How does a small helical protein grip a surface where greasy and charged groups lie side by side? This site on a DUF222 domain-containing protein from Kribbella mixes leucines and aromatic rings with arginines, carboxylates and exposed backbone. Covering the hydrocarbon releases water, but any polar group buried along with it needs a new partner.

The target sequence: MEFERFTREYAVARTELESGRLTDVGEIKAQLQELAAQLETATDREVAAGLIARLAAPENSEQSPELKSALRVLDEADFTSGTPEQRLAALAAARRQIWAIADRAGADSGAIRGLTRGLERSEELLTDDPWNNPSPSGA

Our starting design, a 66-residue minibinder with two helices: MSKEAEELLSLYLDAYKILAHLWASSGGDSEDREEVMRLMDKVERAFEEKFDKLKKEARRRRRRRR

Predicted complex (target, then binder):
């Protein structure tokens, strides 16, 4: 719950910094640090600290066109709307588009394929639903 | 899938997009890239723990259903 709120606020802060609307990075980091202090586990606090430390990192203009295209696929995709089947289809489509970009990317292909790891895990969660298909081991 | 799990999945995917950008900004073969990969692994572990809690609660609710 608290980690979910932190993640949401971090994304807002990144968007504002990238758009140039936010000029006081120090104040935003302090606000995020207050949220991070409310996190219950050391793992969550370490994650939050790592994200905060990289908040103002400039985007590197040396990114290959293929890497930029793959990131754009992720940014423009809607993985949250619709039925579980529609969400699954959107995830699979993005994964396939990113892999097609990677096939043309040469030295960057491994990094670009790596961008689909979170999509693959999300696809697994949507298809391997314990609410409908409980584990045989009963664990 | 419960509404809580659907919302958690949406937040995971939002975090994942952020991590993808951090990964891309760290350069090709620098030690900074390796540090971002370790952060990605920690984030994935943190969300997996939260998904596991929701799965256990869903199984418990099903056992108590009449």
């Amino acid at each position: 719950m608290e980690f979910e709120r932190f993640t949401r606020e971090y994304a807002v802060a990144r968007t504002e910094l990238e758009s140039g609307r936010l000029t006081d990075v120090g104040e935003i980091k302090a606000q995020l640090q207050e949220l991070a202090a409310q996190l219950e586990t050391a793992t969550d606090r370490e994650v939050a600290a790592g994200l905060i430390a990289r908040l103002a990192a400039p985007e590197n203009s040396e990114q290959s066109p293929e890497l930029k295209s793959a990131l754009r696929v992720l940014d423009e995709a809607d993985f949250t709307s619709g039925t579980p089947e529609q969400r699954l289809a959107a995830l699979a489509a993005a994964r396939r588009q990113i892999w097609a970009i990677a096939d043309r990317a040469g030295a960057d292909s491994g990094a670009i394929r790596g961008l689909t790891r979170g999509l693959e895990r999300s696809e697994e969660l949507l298809t391997d639903d314990p609410w409908n298909n409980p584990s045989p081991s009963g664990a | 899938m419960s509404k809580e799990a659907e919302e958690l999945l949406s937040l995971y995917l939002d975090a994942y997009k952020i991590l993808a950008h951090l990964w891309a900004s760290s350069g090709g073969d620098s030690e900074d890239r390796e540090e971002v990969m370790r952060l990605m692994d920690k984030v994935e572990r943190a969300f997996e723990e939260k998904f596991d809690k929701l799965k256990k609660e869903a199984r418990r609710r099903r056992r108590r259903r009449r």

Every structure and binding verdict here comes from computation, with no experiment behind it. Each variant makes a few swaps in the binder, starting from the best design so far, which we call the parent sequence.

## Variant 1: H21A, E48D

With H21A and E48D, the binder is predicted to hold the target more loosely. Binder H21 lies against target L71 and hydrogen-bonds to D75, while alanine only grazes L71. Binder D48 keeps the salt bridge to target R121, so the missing histidine is the likelier cause. We keep the starting design.

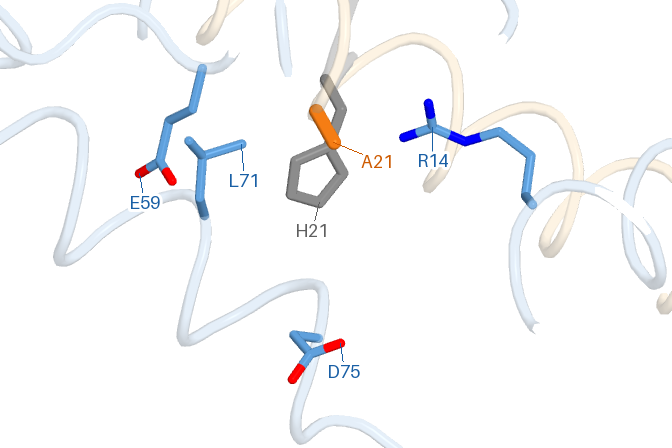
H21A beside target L71 and D75, with the old side chain gray, the new one orange and target residues blue. Here and below, any dashes link polar atoms that lie close in one sampled model; the discussion ignores those that don't recur across predictions.

## Variant 2: L19M, S25N

Built with L19M and S25N, this variant is the stronger binder in the prediction. Binder S25 only skims a target loop, whereas the longer asparagine rests against target E59 and hydrogen-bonds to Q63. Binder position 19 hardly reaches target L51 either way. The loop contact may explain the gain, though neither swap is tested alone. Both enter the parent sequence.

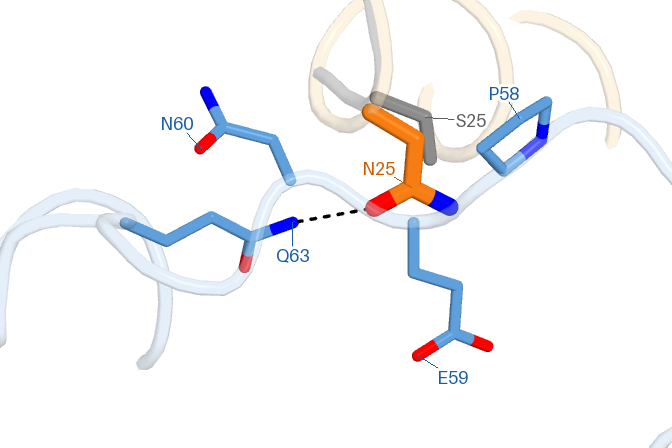
S25N beside target P58, E59, N60 and Q63.

## Variant 3: E6D, K55D

Introduced into the parent sequence, E6D and K55D produce a predicted loss in binding. Binder D6 forms a salt bridge with target R87, but D55 largely gives up the lysine's packing against target P130 and W131. Lysine's long hydrocarbon stem may be worth the like charge of target R121 nearby. Neither swap is kept.

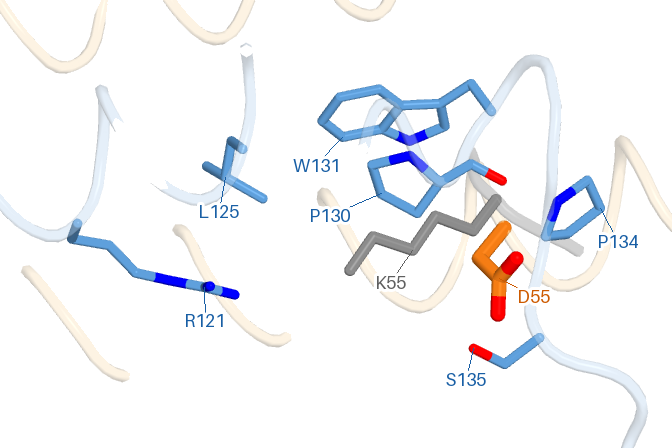
K55D with target R121, P130 and W131.

## Variant 4: A5D, L54Y, A58V

For A5D, L54Y and A58V, the modelled interface binds far worse. All three original binder residues touch target W131, and no replacement does so steadily, although V58 finds target P130. Disturbing the nonpolar surroundings of that indole ring plausibly does the damage. The parent sequence stands.

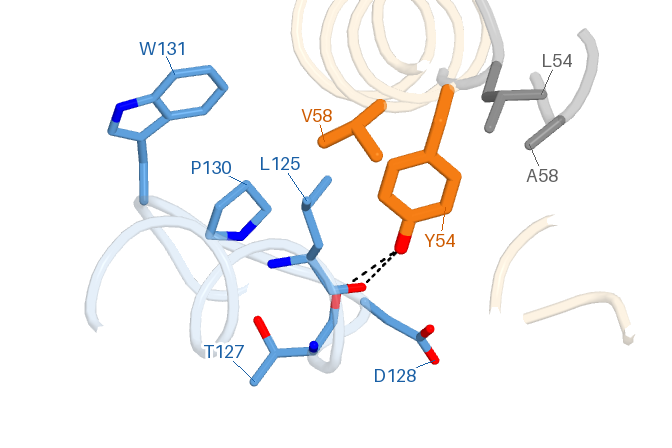
L54Y and A58V near target P130 and W131, with the old binder overlaid on the new pose.

## Variant 5: A20L, N25E, R62Q

Together, A20L, N25E and R62Q are about neutral for predicted binding. Binder L20 reaches target L115, E25 trades its loop contacts for a salt bridge to target R14, and Q62 loses its hold on target W131. Gains and losses may cancel, and nothing carries forward.

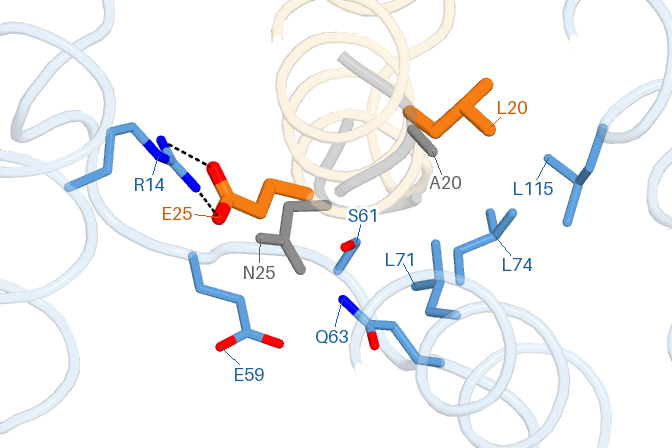
N25E and A20L with target R14, E59, Q63 and L115.

## Variant 6: K17W, A24W, L39T

With K17W, A24W and L39T, we expect much looser binding and keep the parent sequence. There, binder K17 hydrogen-bonds to the backbone of target L74 and A77, A24 fits against target L67 and L71, and L39 covers target G50 and L51. The variant cannot be placed reliably, so crowding by the tryptophans is only a guess.

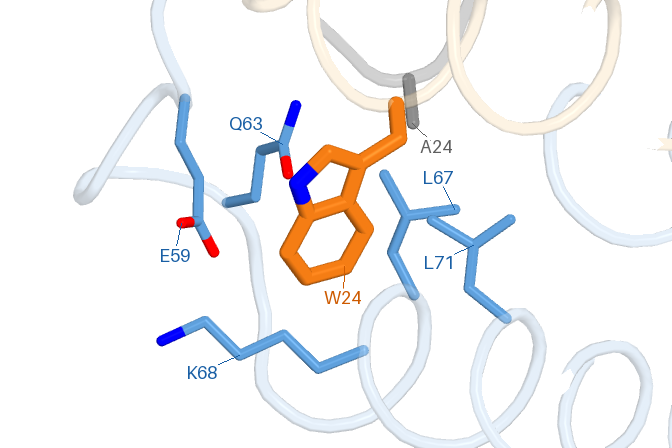
A24W with target Q63, L67 and L71.

## Variant 7: Y16Q, E49R

The Y16Q and E49R variant is computed to be the weaker binder. Binder Y16 lies over target L115 and G118 and hydrogen-bonds to the backbone there. Glutamine retains only the G118 contact. A new salt bridge from binder R49 to target D44 apparently cannot compensate, and we drop both swaps.

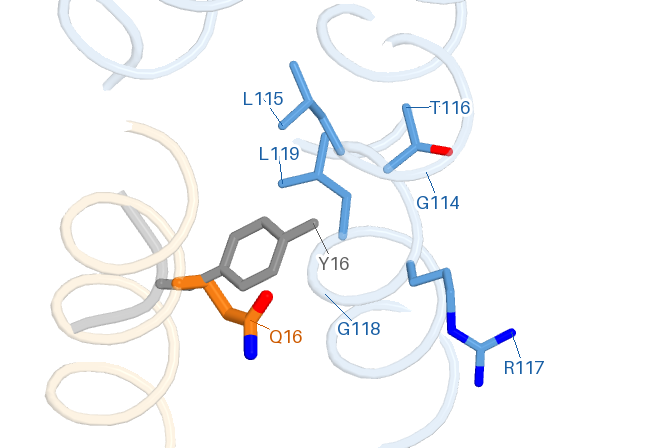
Y16Q against target L115, R117 and G118.

## Variant 8: K17R, F47L

Introducing K17R and F47L produces a large predicted loss. Binder R17 preserves the lysine's contacts with target L74, A77 and F79, while L47 scarcely reaches target F3. Losing that aromatic pairing may matter, and binder S10 also releases target T80 and R87, but the contacts do not fully explain so large a drop. Neither swap stays.

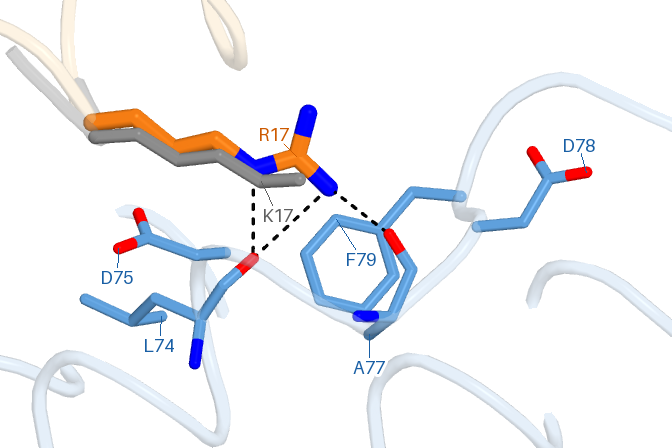
K17R beside target L74, A77 and F79.

## Variant 9: I18M, D32E, K50G

For I18M, D32E and K50G, the modelled interface binds much as before. Binder M18 still covers target Y10, A11 and R14, and E32 still pairs with target R54. Glycine abandons the lysine's contacts with target F3 and D44, suggesting that they are dispensable here. The parent sequence is unchanged.

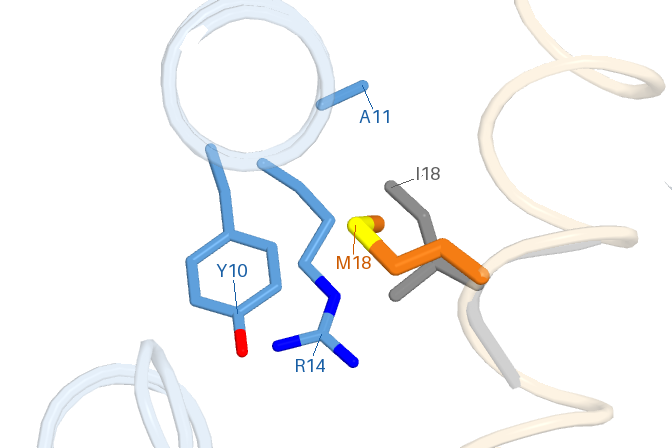
I18M against target Y10, A11 and R14.

## Variant 10: Y12H, D32W, K50M

Y12H, D32W and K50M are strongly unfavorable for predicted binding. Binder position 12 moves its contacts from target G118 to R121 and S122. Binder W32 touches target R54 but cannot form a salt bridge, and M50 disengages. Since losing K50 is tolerated in variant 9, suspicion falls on the other two swaps. We discard all three.

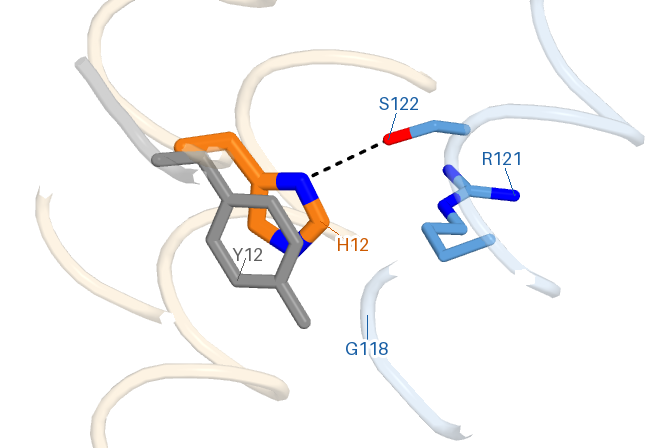
Y12H with target G118, R121 and S122.

## Variant 11: L22Y, M40Q, K42A

With L22Y, M40Q and K42A, the binder is predicted to grip more tightly. Binder L22 leans only on target R54. Tyrosine adds packing against target Y10 and R14, and hydrogen-bonds to Y10 and the R54 backbone. A ring with a polar tip suits this setting, offering arginines a flat face while satisfying polar groups.

Binder Q40 makes no lasting contact and A42 touches target E46, so tyrosine is the likeliest contributor, though it is not isolated. All three swaps join the parent sequence.

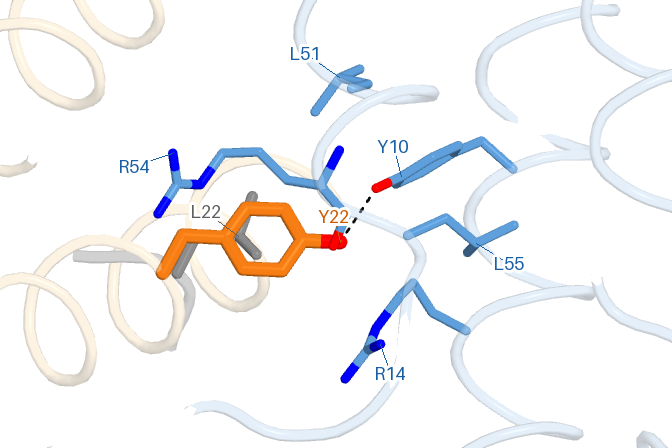
L22Y among target Y10, R14 and R54.

## Variant 12: L11F, Y22F, R62K

Built with L11F, Y22F and R62K, this variant is predicted to be much the weaker binder. Without the hydroxyl, binder F22 loses its hydrogen bonds and its packing against target Y10 and R14. That fits a role for the polar tip, but binder F11 also trades target R8 for F3, and K62 slips from target P130. The parent sequence stays.

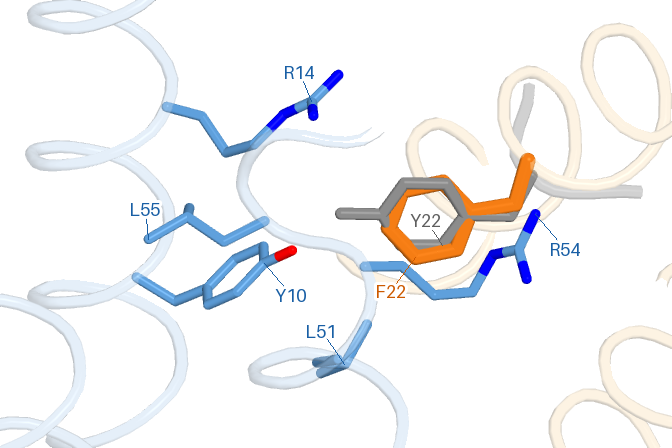
Y22F with target Y10, R14, L51 and R54.

## Variant 13: E6L, L11V

In the parent sequence, E6L and L11V produce a large loss in computed binding. Binder L6 settles against target T80 and R87, while V11 leaves target E4 and R8 for Y10 and L51. The whole binder shifts, making blame hard to assign. We keep neither swap.

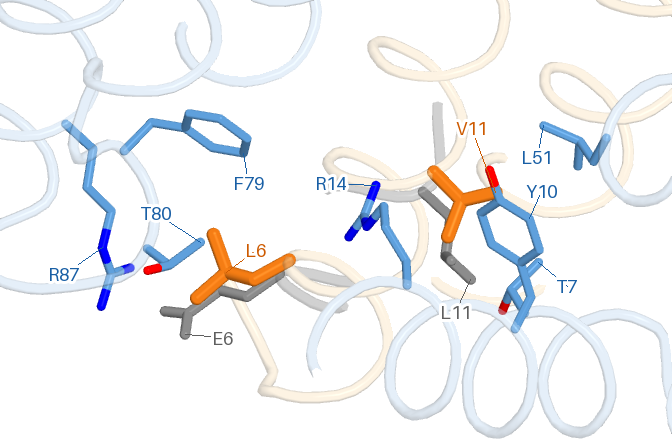
L11V and E6L with target T7, Y10, T80 and R87, the old binder overlaid on the new pose.

## Variant 14: A5I, W23L, R45D

For A5I, W23L and R45D, the predicted interface binds far worse. Binder I5 still meets target W131, but L23 loses the tryptophan's contacts with target A111 and L115. Reversing the charge at binder position 45 also breaks the salt bridge to target E46. Either loss could contribute, and the variant is set aside.

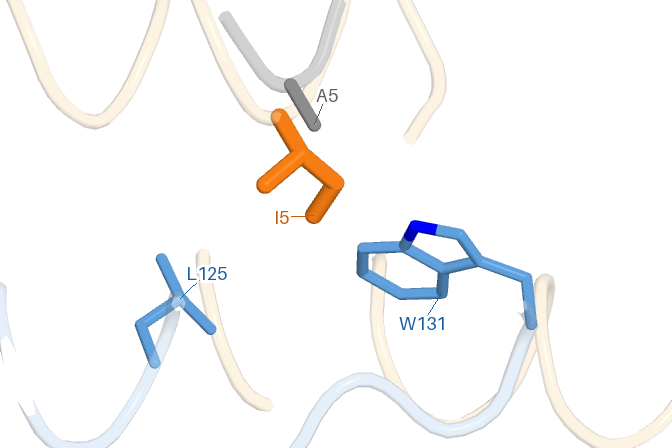
A5I near target L125 and W131.

## Variant 15: S10D, E57K

S10D and E57K are roughly neutral for modelled binding. Binder D10 rests on target T80 and pairs with R87, while position 57 stays off the interface. The bridge between binder E7 and target R8 disappears, perhaps offsetting the new one. Neither swap is adopted.

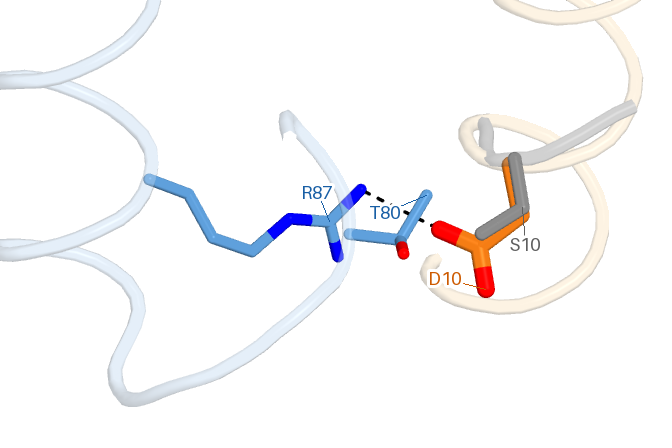
S10D beside target T80 and R87.

## Variant 16: S10N, S26Y, R45N

With S10N, S26Y and R45N, binding is expected to loosen. Binder N10 gains a hydrogen bond to target R87, and Y26 merely brushes target R54. Binder N45 forfeits the bridge to target E46, so losing that arginine again accompanies a decline, without proving the cause. We retain the parent sequence.

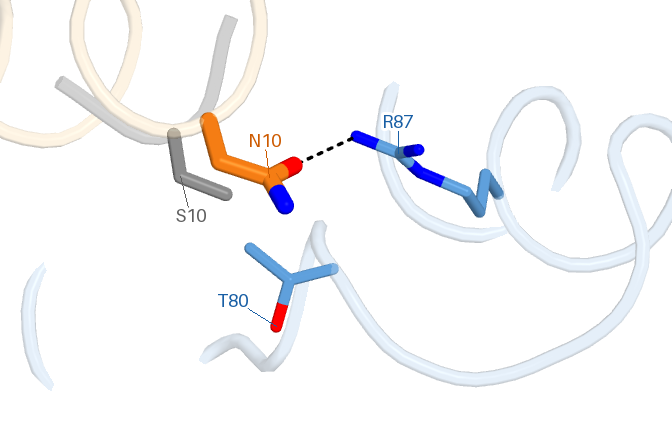
S10N beside target T80 and R87.

## Variant 17: Y16M, A46I

The Y16M and A46I variant is predicted to be neither clearly stronger nor weaker. Like glutamine earlier, binder M16 keeps target G118 but loses the backbone hydrogen bonds. Binder I46 extends its packing from target F3 to D44 and V47. That may compensate, or nonpolar methionine may suit the site better than glutamine. The parent sequence stands.

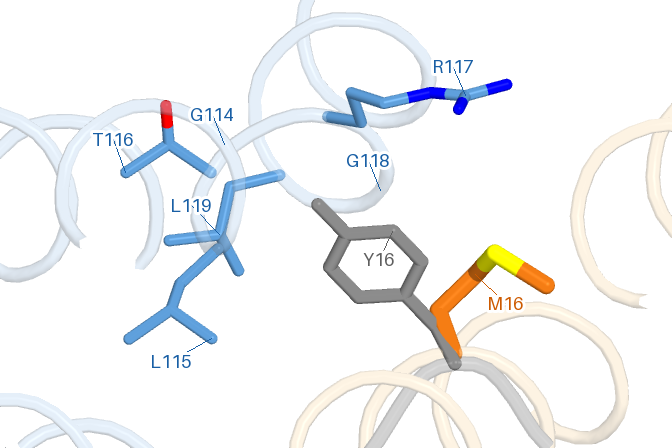
Y16M against target G114, L115, R117 and G118.

## Variant 18: Y22D, W23K, L39M

Introducing Y22D, W23K and L39M produces a large predicted loss. Binder D22 pairs with target R14 but gives up Y10, K23 leaves target A111 and L115, and M39 still covers target G50 and L51. A salt bridge seems poor compensation for two aromatic side chains. These swaps are dropped.

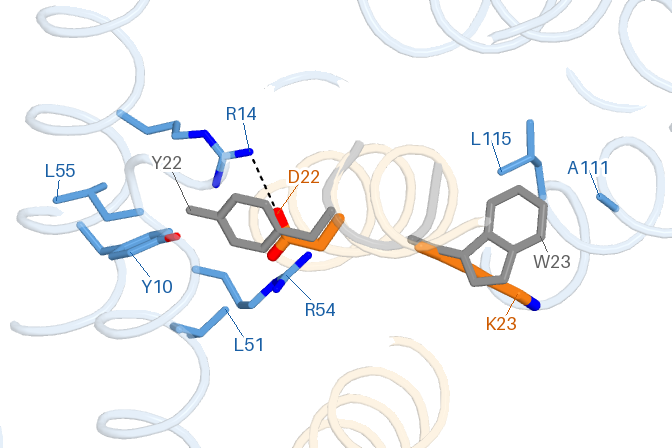
Y22D and W23K with target Y10, R14, R54, A111 and L115.

## Variant 19: A5R, L11I, R59V

For A5R, L11I and R59V, the computed interface binds about the same. Binder I11 preserves the contacts with target E4, T7 and R8, while V59 releases target P130. Binder R5 leaves target W131 but hydrogen-bonds to the backbone of L125 and D128, possibly a compensation that aspartate lacks in variant 4. The parent sequence is retained.

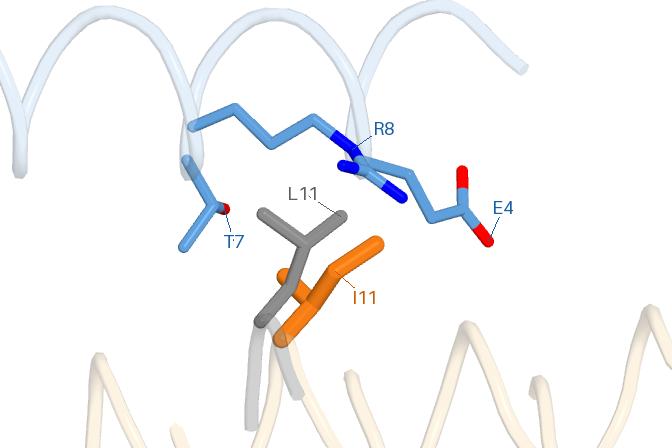
L11I against target E4, T7 and R8.

## What this target wants

The best design overall is variant 11, carrying L19M, L22Y, S25N, M40Q and K42A. Its interface is confidently modelled, and it is predicted to bind far better than the start.

Its sequence: MSKEAEELLSLYLDAYKIMAHYWANSGGDSEDREEVMRLQDAVERAFEEKFDKLKKEARRRRRRRR

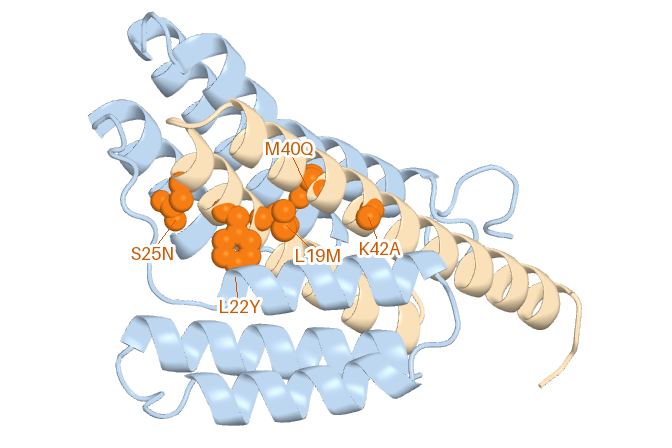
The final complex, with the target pale blue, the binder pale orange and side chains that differ from the start as orange spheres.

Because the swaps come in groups, lessons about single positions are inferences. On the binder's first helix, the predictions favor tyrosine at 22, packing and hydrogen-bonding among target Y10, R14 and R54. Beside it, they favor histidine at 21 for target L71 and D75, and tryptophan at 23 for target A111 and L115. Binder position 25 suits a polar side chain long enough to find a partner, and 11 suits leucine or isoleucine. Tyrosines at 12 and 16 and lysine at 17 complete this face, with methionine tolerated at 16 alongside A46I.

On the second helix, the predictions favor an acid at 32 facing target R54, arginine at 45 facing target E46, phenylalanine at 47 against target F3, and hydrocarbon from positions 55 and 58 around target W131. They disfavor variants that shrink or charge the aromatics at 22 and 23, put aspartate near target W131, or bring tryptophans to 17 and 24. An extra salt bridge is no assurance of better predicted binding, and both improvements here add a hydrogen bond and packing from the same side chain.